# Substitutions in a nanobody designed against ribosome-binding factor A

The target is ribosome-binding factor A from Spirochaetales.

Target sequence: MGNFRLQKVEHQITQIVSELILKGEIKDHRVNSMLSISAVEVSRDLAYARIHISAFLKDRELGEAVEGLNSAAGFIQRQLGKRMRTRNTPKLTFVRDDGISKGFEVTQKLKELNVQQQEPGEDDPSGSDSHT

Starting nanobody (VHH), numbered sequentially along the chain: QVQLVESGGGLVQAGGSLRLSCAASGITFSIYDMGWYRQAPGKERELVAGIGLFGGSTYYADSVKGRFTISRDNAKNTVYLQMNSLKPEDTAVYYCAALRRYSGSGSYWGQGTQVTVSS

Structure prediction before any mutation:
Amino acid sequence: MGNFRLQKVEHQITQIVSELILKGEIKDHRVNSMLSISAVEVSRDLAYARIHISAFLKDRELGEAVEGLNSAAGFIQRQLGKRMRTRNTPKLTFVRDDGISKGFEVTQKLKELNVQQQEPGEDDPSGSDSHT
Amino acid sequence: QVQLVESGGGLVQAGGSLRLSCAASGITFSIYDMGWYRQAPGKERELVAGIGLFGGSTYYADSVKGRFTISRDNAKNTVYLQMNSLKPEDTAVYYCAALRRYSGSGSYWGQGTQVTVSS
């Protein structure tokens, strides 16, 4: 299974799960529409996916939201299966991400070096972990 | 190039008001959640307020609820923080942040604007 195919699957998962969150289809009071997916990591055999979540929420509330997502993981997995039309739908684990804090550190470092930032490509599959 | 530029900071007496603005360029503003953080000297940076893509969802830290209001104008690529009933403990550098909603990591930060509230 090629690296390119995994990137496409990770992109599909990102889009479908983000839509579920945005439209309020996940029925858990801890899950709100402002949660963002910062990364999706799918195992080579498509058996497992780790989904990194960040948001403009304080640590306790972000942790509760991640717990809510994990409580709904079975529902979300079934929705993935319907929308991706695949025989193999990965089991999902949601984890907290500190990407907002890391973005601040990078921004401060670039200011010190007088280096400008550029927006990443919006159509690029997210699963490579490589820069663009 | 991506740029977030804060403005509206300054010196104000306790009980007063300020409105911060953050103008964004170089991003597709409508797919970013926007937020305000602040950092006082010797303290950790803290989230103050956040706002979703269309302004329908908002978040406020307990310390600012009822006093601060976040809003956004997607036509102007700008997010605002209206700060009322200011207290000396609100003194900090305020940073604008953008968090991309879909696909991949992508957070951007402004340079910060100083807010000083005198007693």

All structures and outcomes here come from computation, and none has been measured experimentally.

## 1. S57E and A97V

The first variant combines S57E in CDR2 with A97V in CDR3 and ranks higher than the starting design. Binder S57 hydrogen-bonds to target S33 and lies against target M34. The longer glutamate keeps these contacts, fits more closely against S33 and also bonds to its backbone. Valine, like the alanine it replaces, meets target F56, but offers the ring more nonpolar surface.

Elsewhere, binder R100 gains a backbone hydrogen bond to target S36, and binder Y102 reaches target L22. Either substitution could be responsible for the gain, and both are carried forward in the working design.

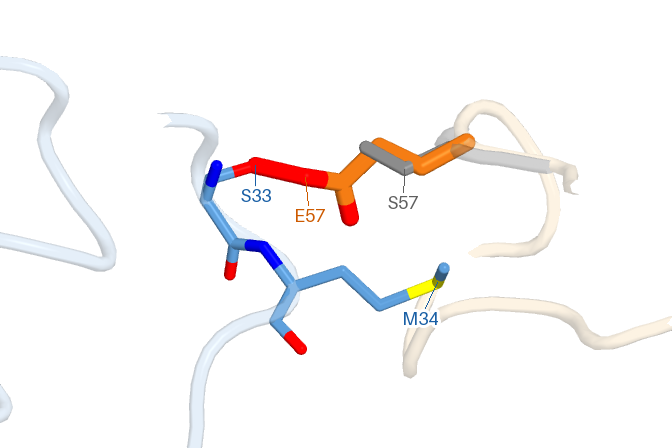
S57E beside target S33 and M34, with the old side chain in gray, the new one in orange and target residues in blue. These views use one predicted model apiece and draw its polar contacts as dashes; the text counts only contacts that most of the models share.

## 2. E57S and S107D

Pairing the reversion E57S with S107D in CDR3 is strongly disfavored by the calculation. The model finds no reliable placement for this variant, so only the old contacts can be read. The reversion removes the glutamate that bonds to target S33, although the starting design accommodates serine there. Binder S107 hydrogen-bonds to the backbone of target G99, and a charged aspartate may fit poorly so close to the target helix. Neither substitution is kept.

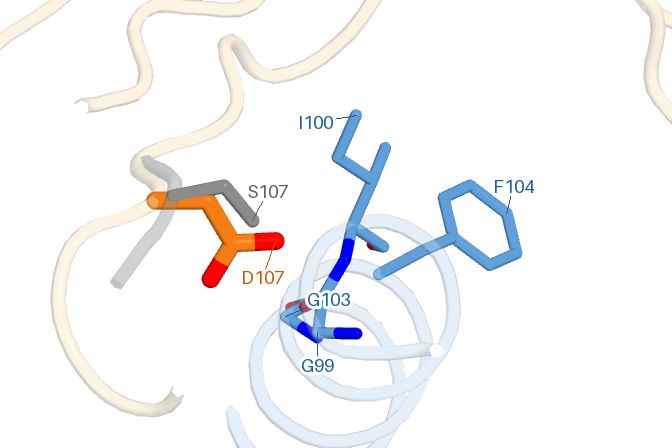
S107D laid onto the earlier design's pose, with target G99, I100, G103 and F104.

## 3. M34I and R100H

With M34I in CDR1 and R100H in CDR3, computed binding goes down. Binder residue 34 only grazes target F56, whether methionine or isoleucine. Histidine at position 100 loses the backbone hydrogen bond to target S36, and binder Y59, R101 and Y102 lose their packing against target K58, M34 and L22, respectively. A shift in CDR3 is plausible, but the two substitutions cannot be separated. The working design stays as it is.

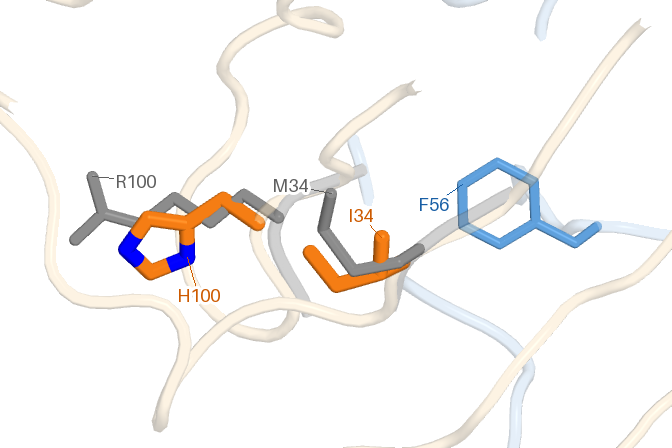
R100H and M34I in the binder, shown with target F56.

## 4. L99Y and G104E

The CDR3 substitutions L99Y and G104E rank far lower and are discarded. In the working design, L99 nestles among target S36, A55, F56 and I100, while G104 lies at the edge of contact with target T14, I37 and S38. The variant yields no trustworthy complex. Tyrosine may be too large for the leucine's site, or glutamate may disturb a loop that relies on glycine's flexibility.

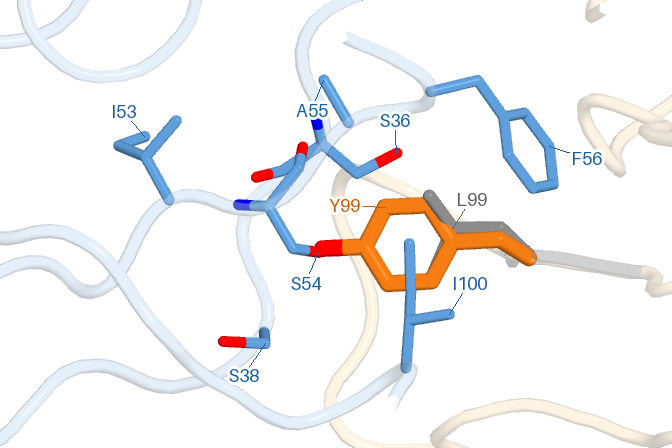
L99Y laid onto the earlier design's pose, among target residues including S36, A55, F56 and I100.

## 5. L53I and R100K

L53I in CDR2 together with R100K leaves the ranking essentially unchanged. The isoleucine settles against target L22, which the leucine only brushes, and binder F54 joins it. Lysine preserves the backbone bond to target S36 and forms salt bridges with target E119 and E122, while binder R101 adds a backbone bond to S36.

These additions bring no computed benefit, perhaps because ion pairs with an exposed loop compete with water. The working design retains L53 and R100.

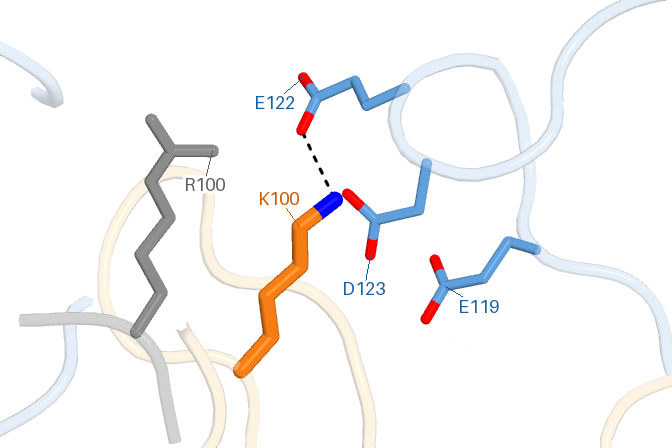
R100K with target E119, E122 and D123.

## 6. G104W

On its own, G104W is computed to be unfavorable. Where glycine makes only marginal contact, tryptophan forms a backbone-to-backbone hydrogen bond with target S38 and rests against target P120. Binder L99 also reaches target S54. However, binder R100 loses its bond to target S36, and binder Y102 leaves target L22. The bulky residue appears to gain its contacts at the expense of the rest of CDR3, and glycine stays.

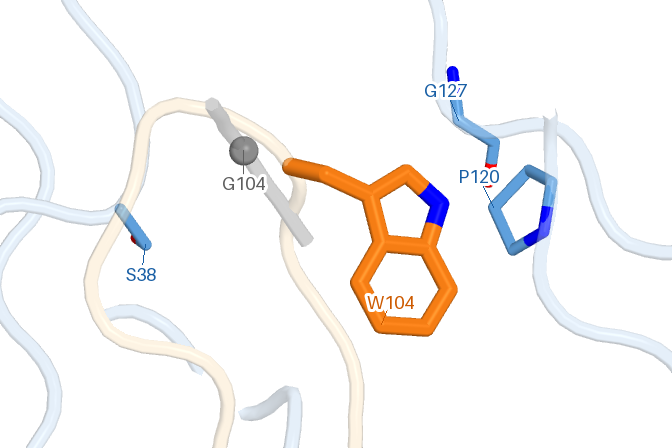
G104W with target S38, P120 and G127, the old binder being laid onto the new pose.

## 7. S107G

By the model, the S107G variant is less likely to bind. The serine's hydrogen bond to the backbone of target G99 gives way to a bond between the two backbones, so the contacts alone do not explain the decline. The hydroxyl may be the better partner, or glycine may leave this end of CDR3 too mobile. S107 is retained.

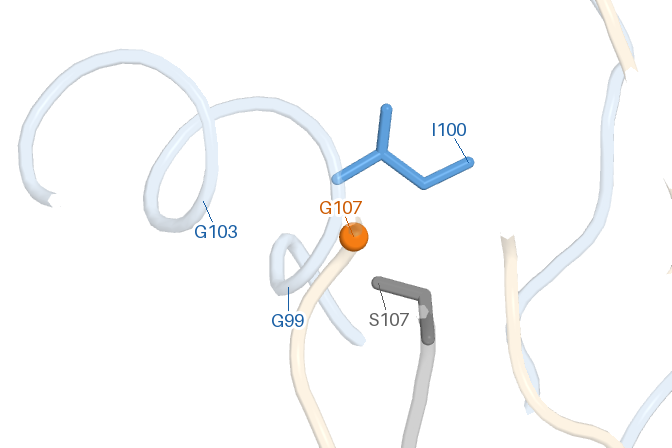
S107G next to target G99, I100 and G103.

## 8. R100L

R100L ranks lower than the working design and is not adopted. The backbone hydrogen bond from this position to target S36 disappears, leaving only a glancing contact. That bond is also absent in the histidine variant but survives with lysine. A long, positively charged side chain may therefore help position CDR3, possibly through attraction to the target's acidic C-terminal tail.

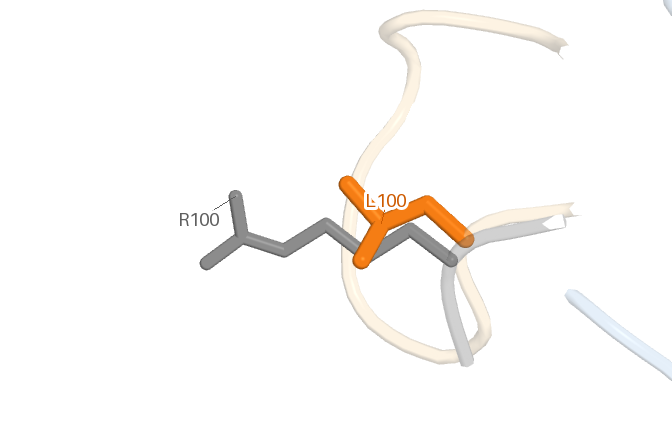
R100L in the binder, with no target residue near enough to be drawn.

## 9. G50T and Y102D

Computed binding falls sharply when G50T in CDR2 accompanies Y102D in CDR3. Binder G50 sits just within reach of target M34 and F56, and binder Y102 lies against target S18 and L22. No dependable pose emerges after the change. Threonine could crowd the space that glycine leaves open, while aspartate trades an aromatic surface for a charge near a nonpolar target residue. The cause is unresolved, and both are dropped.

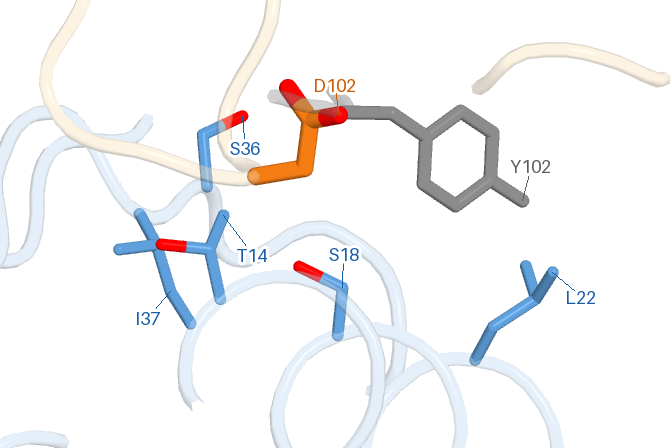
Y102D laid onto the earlier design's pose, with target T14, S18, L22, S36 and I37.

## 10. I51L and S107D

The calculation heavily disfavors I51L in CDR2 combined with S107D, and the complex cannot be modelled with confidence. I51L is a conservative change at a residue that hardly meets target M34, whereas S107D replaces the hydroxyl that bonds to the backbone of target G99.

Both variants containing S107D rank far lower, which makes it the likelier cause, although it is not tested alone. A carboxylate cannot donate a hydrogen bond as serine does, and it is costly to bury. The working design is unchanged.

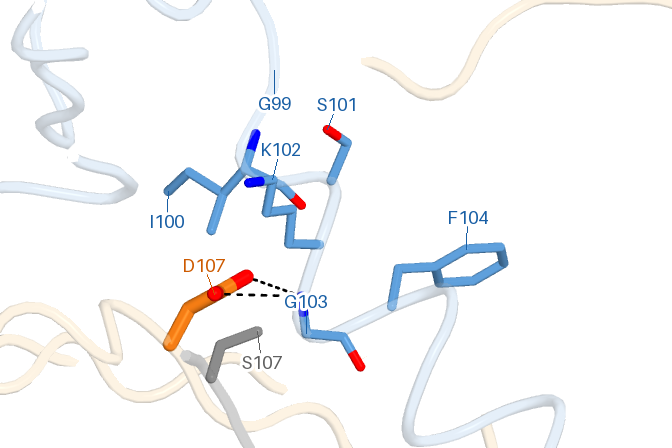
S107D alongside the target segment from G99 to F104.

## 11. E57Q and L99Q

A variant carrying E57Q and L99Q ranks lower. Glutamine at position 57 still bonds to target S33 but no longer to its backbone. At position 99, glutamine keeps contact with target F56 and I100 and gives up S36 and A55, placing a polar amide in a largely nonpolar site.

Binder R100 also loses its bond to target S36, and binder Y59 and R101 no longer rest on target K58 and M34, respectively. Either substitution could account for the drop, and neither is kept.

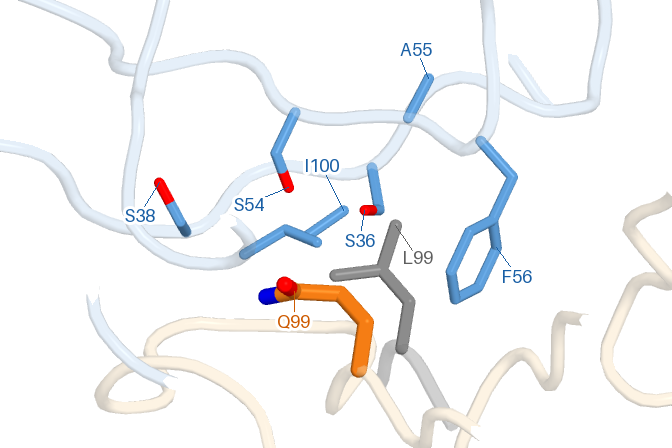
L99Q among target S36, S38, S54, A55, F56 and I100.

## 12. D33L

D33L in CDR1 is computed to be favorable. Aspartate contacts only target F56, whereas leucine spans target M34, S36 and F56. The likely benefit is that a nonpolar side chain replaces a charge against a hydrophobic patch.

CDR3 adjusts as well. Binder R101 leaves target S33 and M34 and forms backbone hydrogen bonds with target S36 and I37, while binder Y102 trades target L22 for T14. L33 enters the working design.

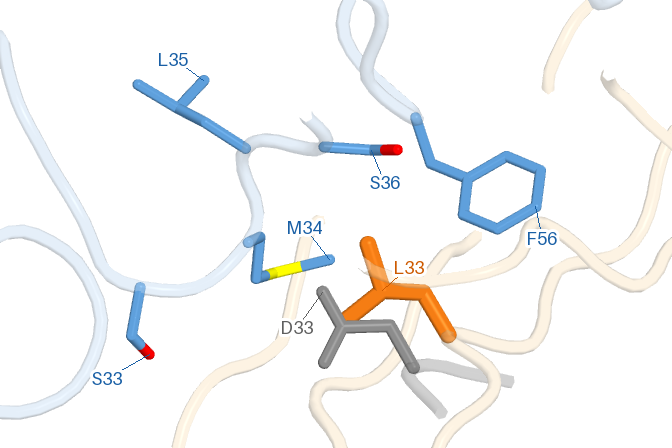
D33L with target S33, M34, L35, S36 and F56.

## 13. G52N and R101F

Computed binding goes up with G52N in CDR2 and R101F in CDR3. Glycine 52 scarcely reaches target M34, while the asparagine hydrogen-bonds to target S33. Phenylalanine gives up the arginine's backbone bonds to target S36 and I37 and instead lodges against target S18, I21, L22 and L35. This mostly hydrophobic surface, where a helix meets a strand, is a natural site for an aromatic ring.

The gain comes despite lost packing of binder E57 on target S33 and binder Y102 on target T14, and a lost backbone bond between binder S103 and target I37. The credit belongs to the pair, and both join the working design.

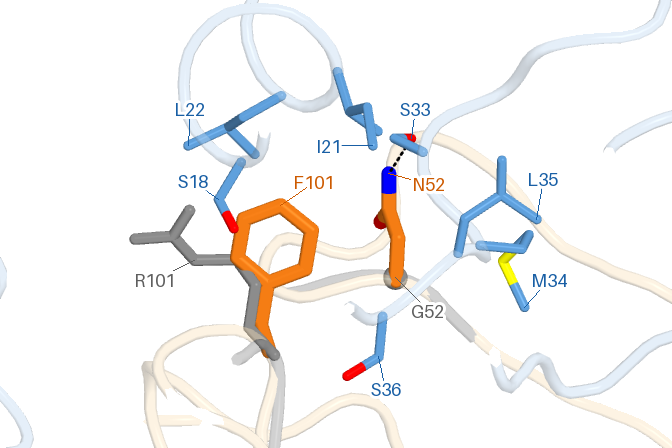
R101F and G52N with target residues including S18, I21, L22, S33 and L35.

## 14. G35Y and Y102T

G35Y in CDR1 with Y102T makes the nanobody much less likely to bind, by the model. Unlike the glycine, which only skims target F56, tyrosine 35 presses against target M34 and F56 and bonds to the M34 backbone. Threonine 102 contacts target T14 in place of S18 and P125. Binder F101 and S103 gain backbone bonds to target I37, and binder F54 reaches target L22.

Against these gains, binder L33, Y37 and Y59 lose their packing on target F56, I100 and K58, respectively. The new tyrosine may wedge apart a well-fitted surface, though removal of the ring at position 102 may also matter. Both substitutions are discarded.

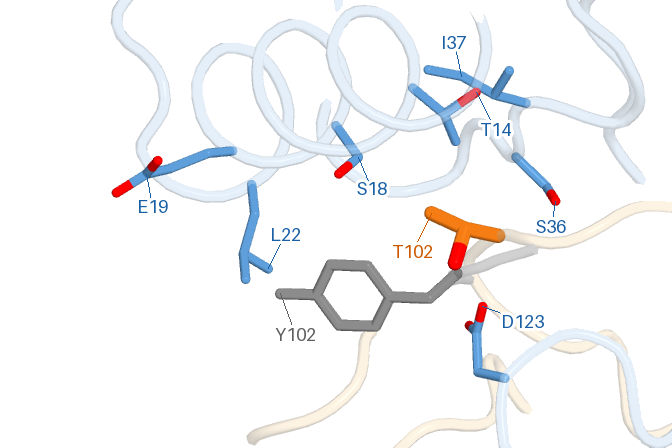
Y102T with target residues including T14, S18, L22 and I37.

## 15. R100L

Applied to the updated working design, R100L is again disfavored by the calculation. This time the backbone bond to target S36 survives, but the arginine's hydrogen bond to the backbone of target P120 is lost. Binder Q1 and V2 also lose contacts with target Q116 and Q117. The S36 bond thus cannot be the whole explanation for the preference at this position, and engagement of the target's tail probably contributes. R100 remains.

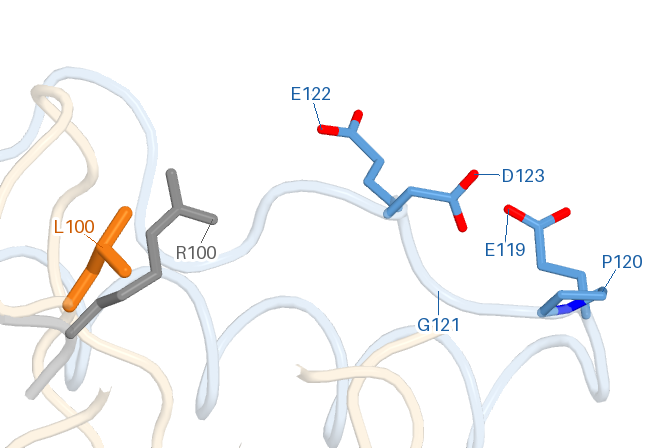
R100L beside the target segment from E119 to D123.

## 16. N52S

N52S makes no appreciable difference to computed binding. Serine loses the hydrogen bond to target S33 and lies only loosely against S33 and M34, while binder S105 gains contact with target P120. The asparagine's bond therefore seems dispensable. This points to R101F as the main contributor in variant 13, although F101 is never tested with the original G52. The working design keeps N52.

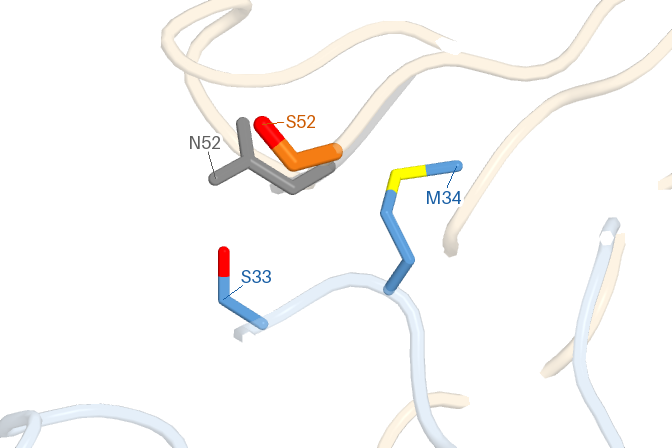
N52S near target S33 and M34.

## Final design

The best design overall is variant 13, which carries D33L, G52N, S57E, A97V and R101F. It ranks far higher than the starting nanobody, and its interface is predicted with confidence.

Final sequence: QVQLVESGGGLVQAGGSLRLSCAASGITFSIYLMGWYRQAPGKERELVAGINLFGGETYYADSVKGRFTISRDNAKNTVYLQMNSLKPEDTAVYYCVALRFYSGSGSYWGQGTQVTVSS

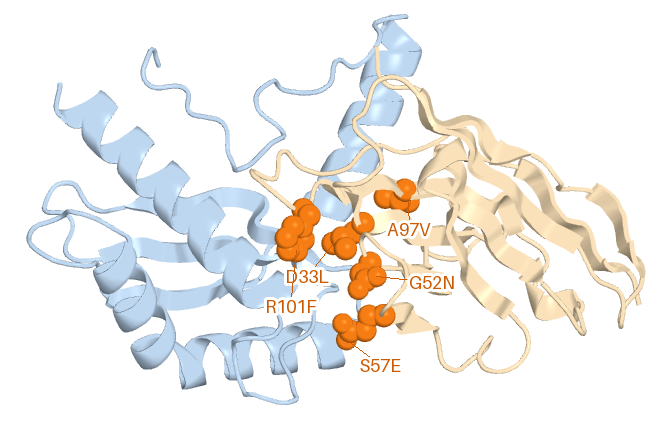
The whole final complex, with the target in pale blue, the binder in pale orange and side chains that differ from the start as orange spheres.

## What the target wants from a binder

The predictions favor nonpolar coverage of target M34, F56 and I100. Medium-sized aliphatic residues at binder positions 33, 97 and 99 supply it, supported by framework Y37 and L47. A second hydrophobic site, around target I21, L22 and L35, appears to suit phenylalanine at binder position 101, with Y102 alongside on target S18. Binder R45, Y95 and W109 cover target F104, and binder Y59 lies along target L57, K58 and E61, but the framework positions and Y59 are untested.

Around these sites, the model favors specific polar residues on the binder: glutamate at 57 facing target S33, serine at 107 against the backbone of target G99 or I100, and arginine or possibly lysine at 100 near the acidic tail. That tail also meets the binder's N-terminus and CDR1. Position 52 accepts asparagine or serine about equally.

The calculation disfavors aspartate at binder position 33 relative to leucine, as well as leucine at 100, tryptophan at 104 and glycine at 107. Paired substitutions argue, less conclusively, against aspartate at 107, tyrosine or glutamine at 99, small polar residues at 102 and larger residues in place of G35, G50 or G104. Added contacts do not by themselves improve predicted binding, especially when they displace existing ones.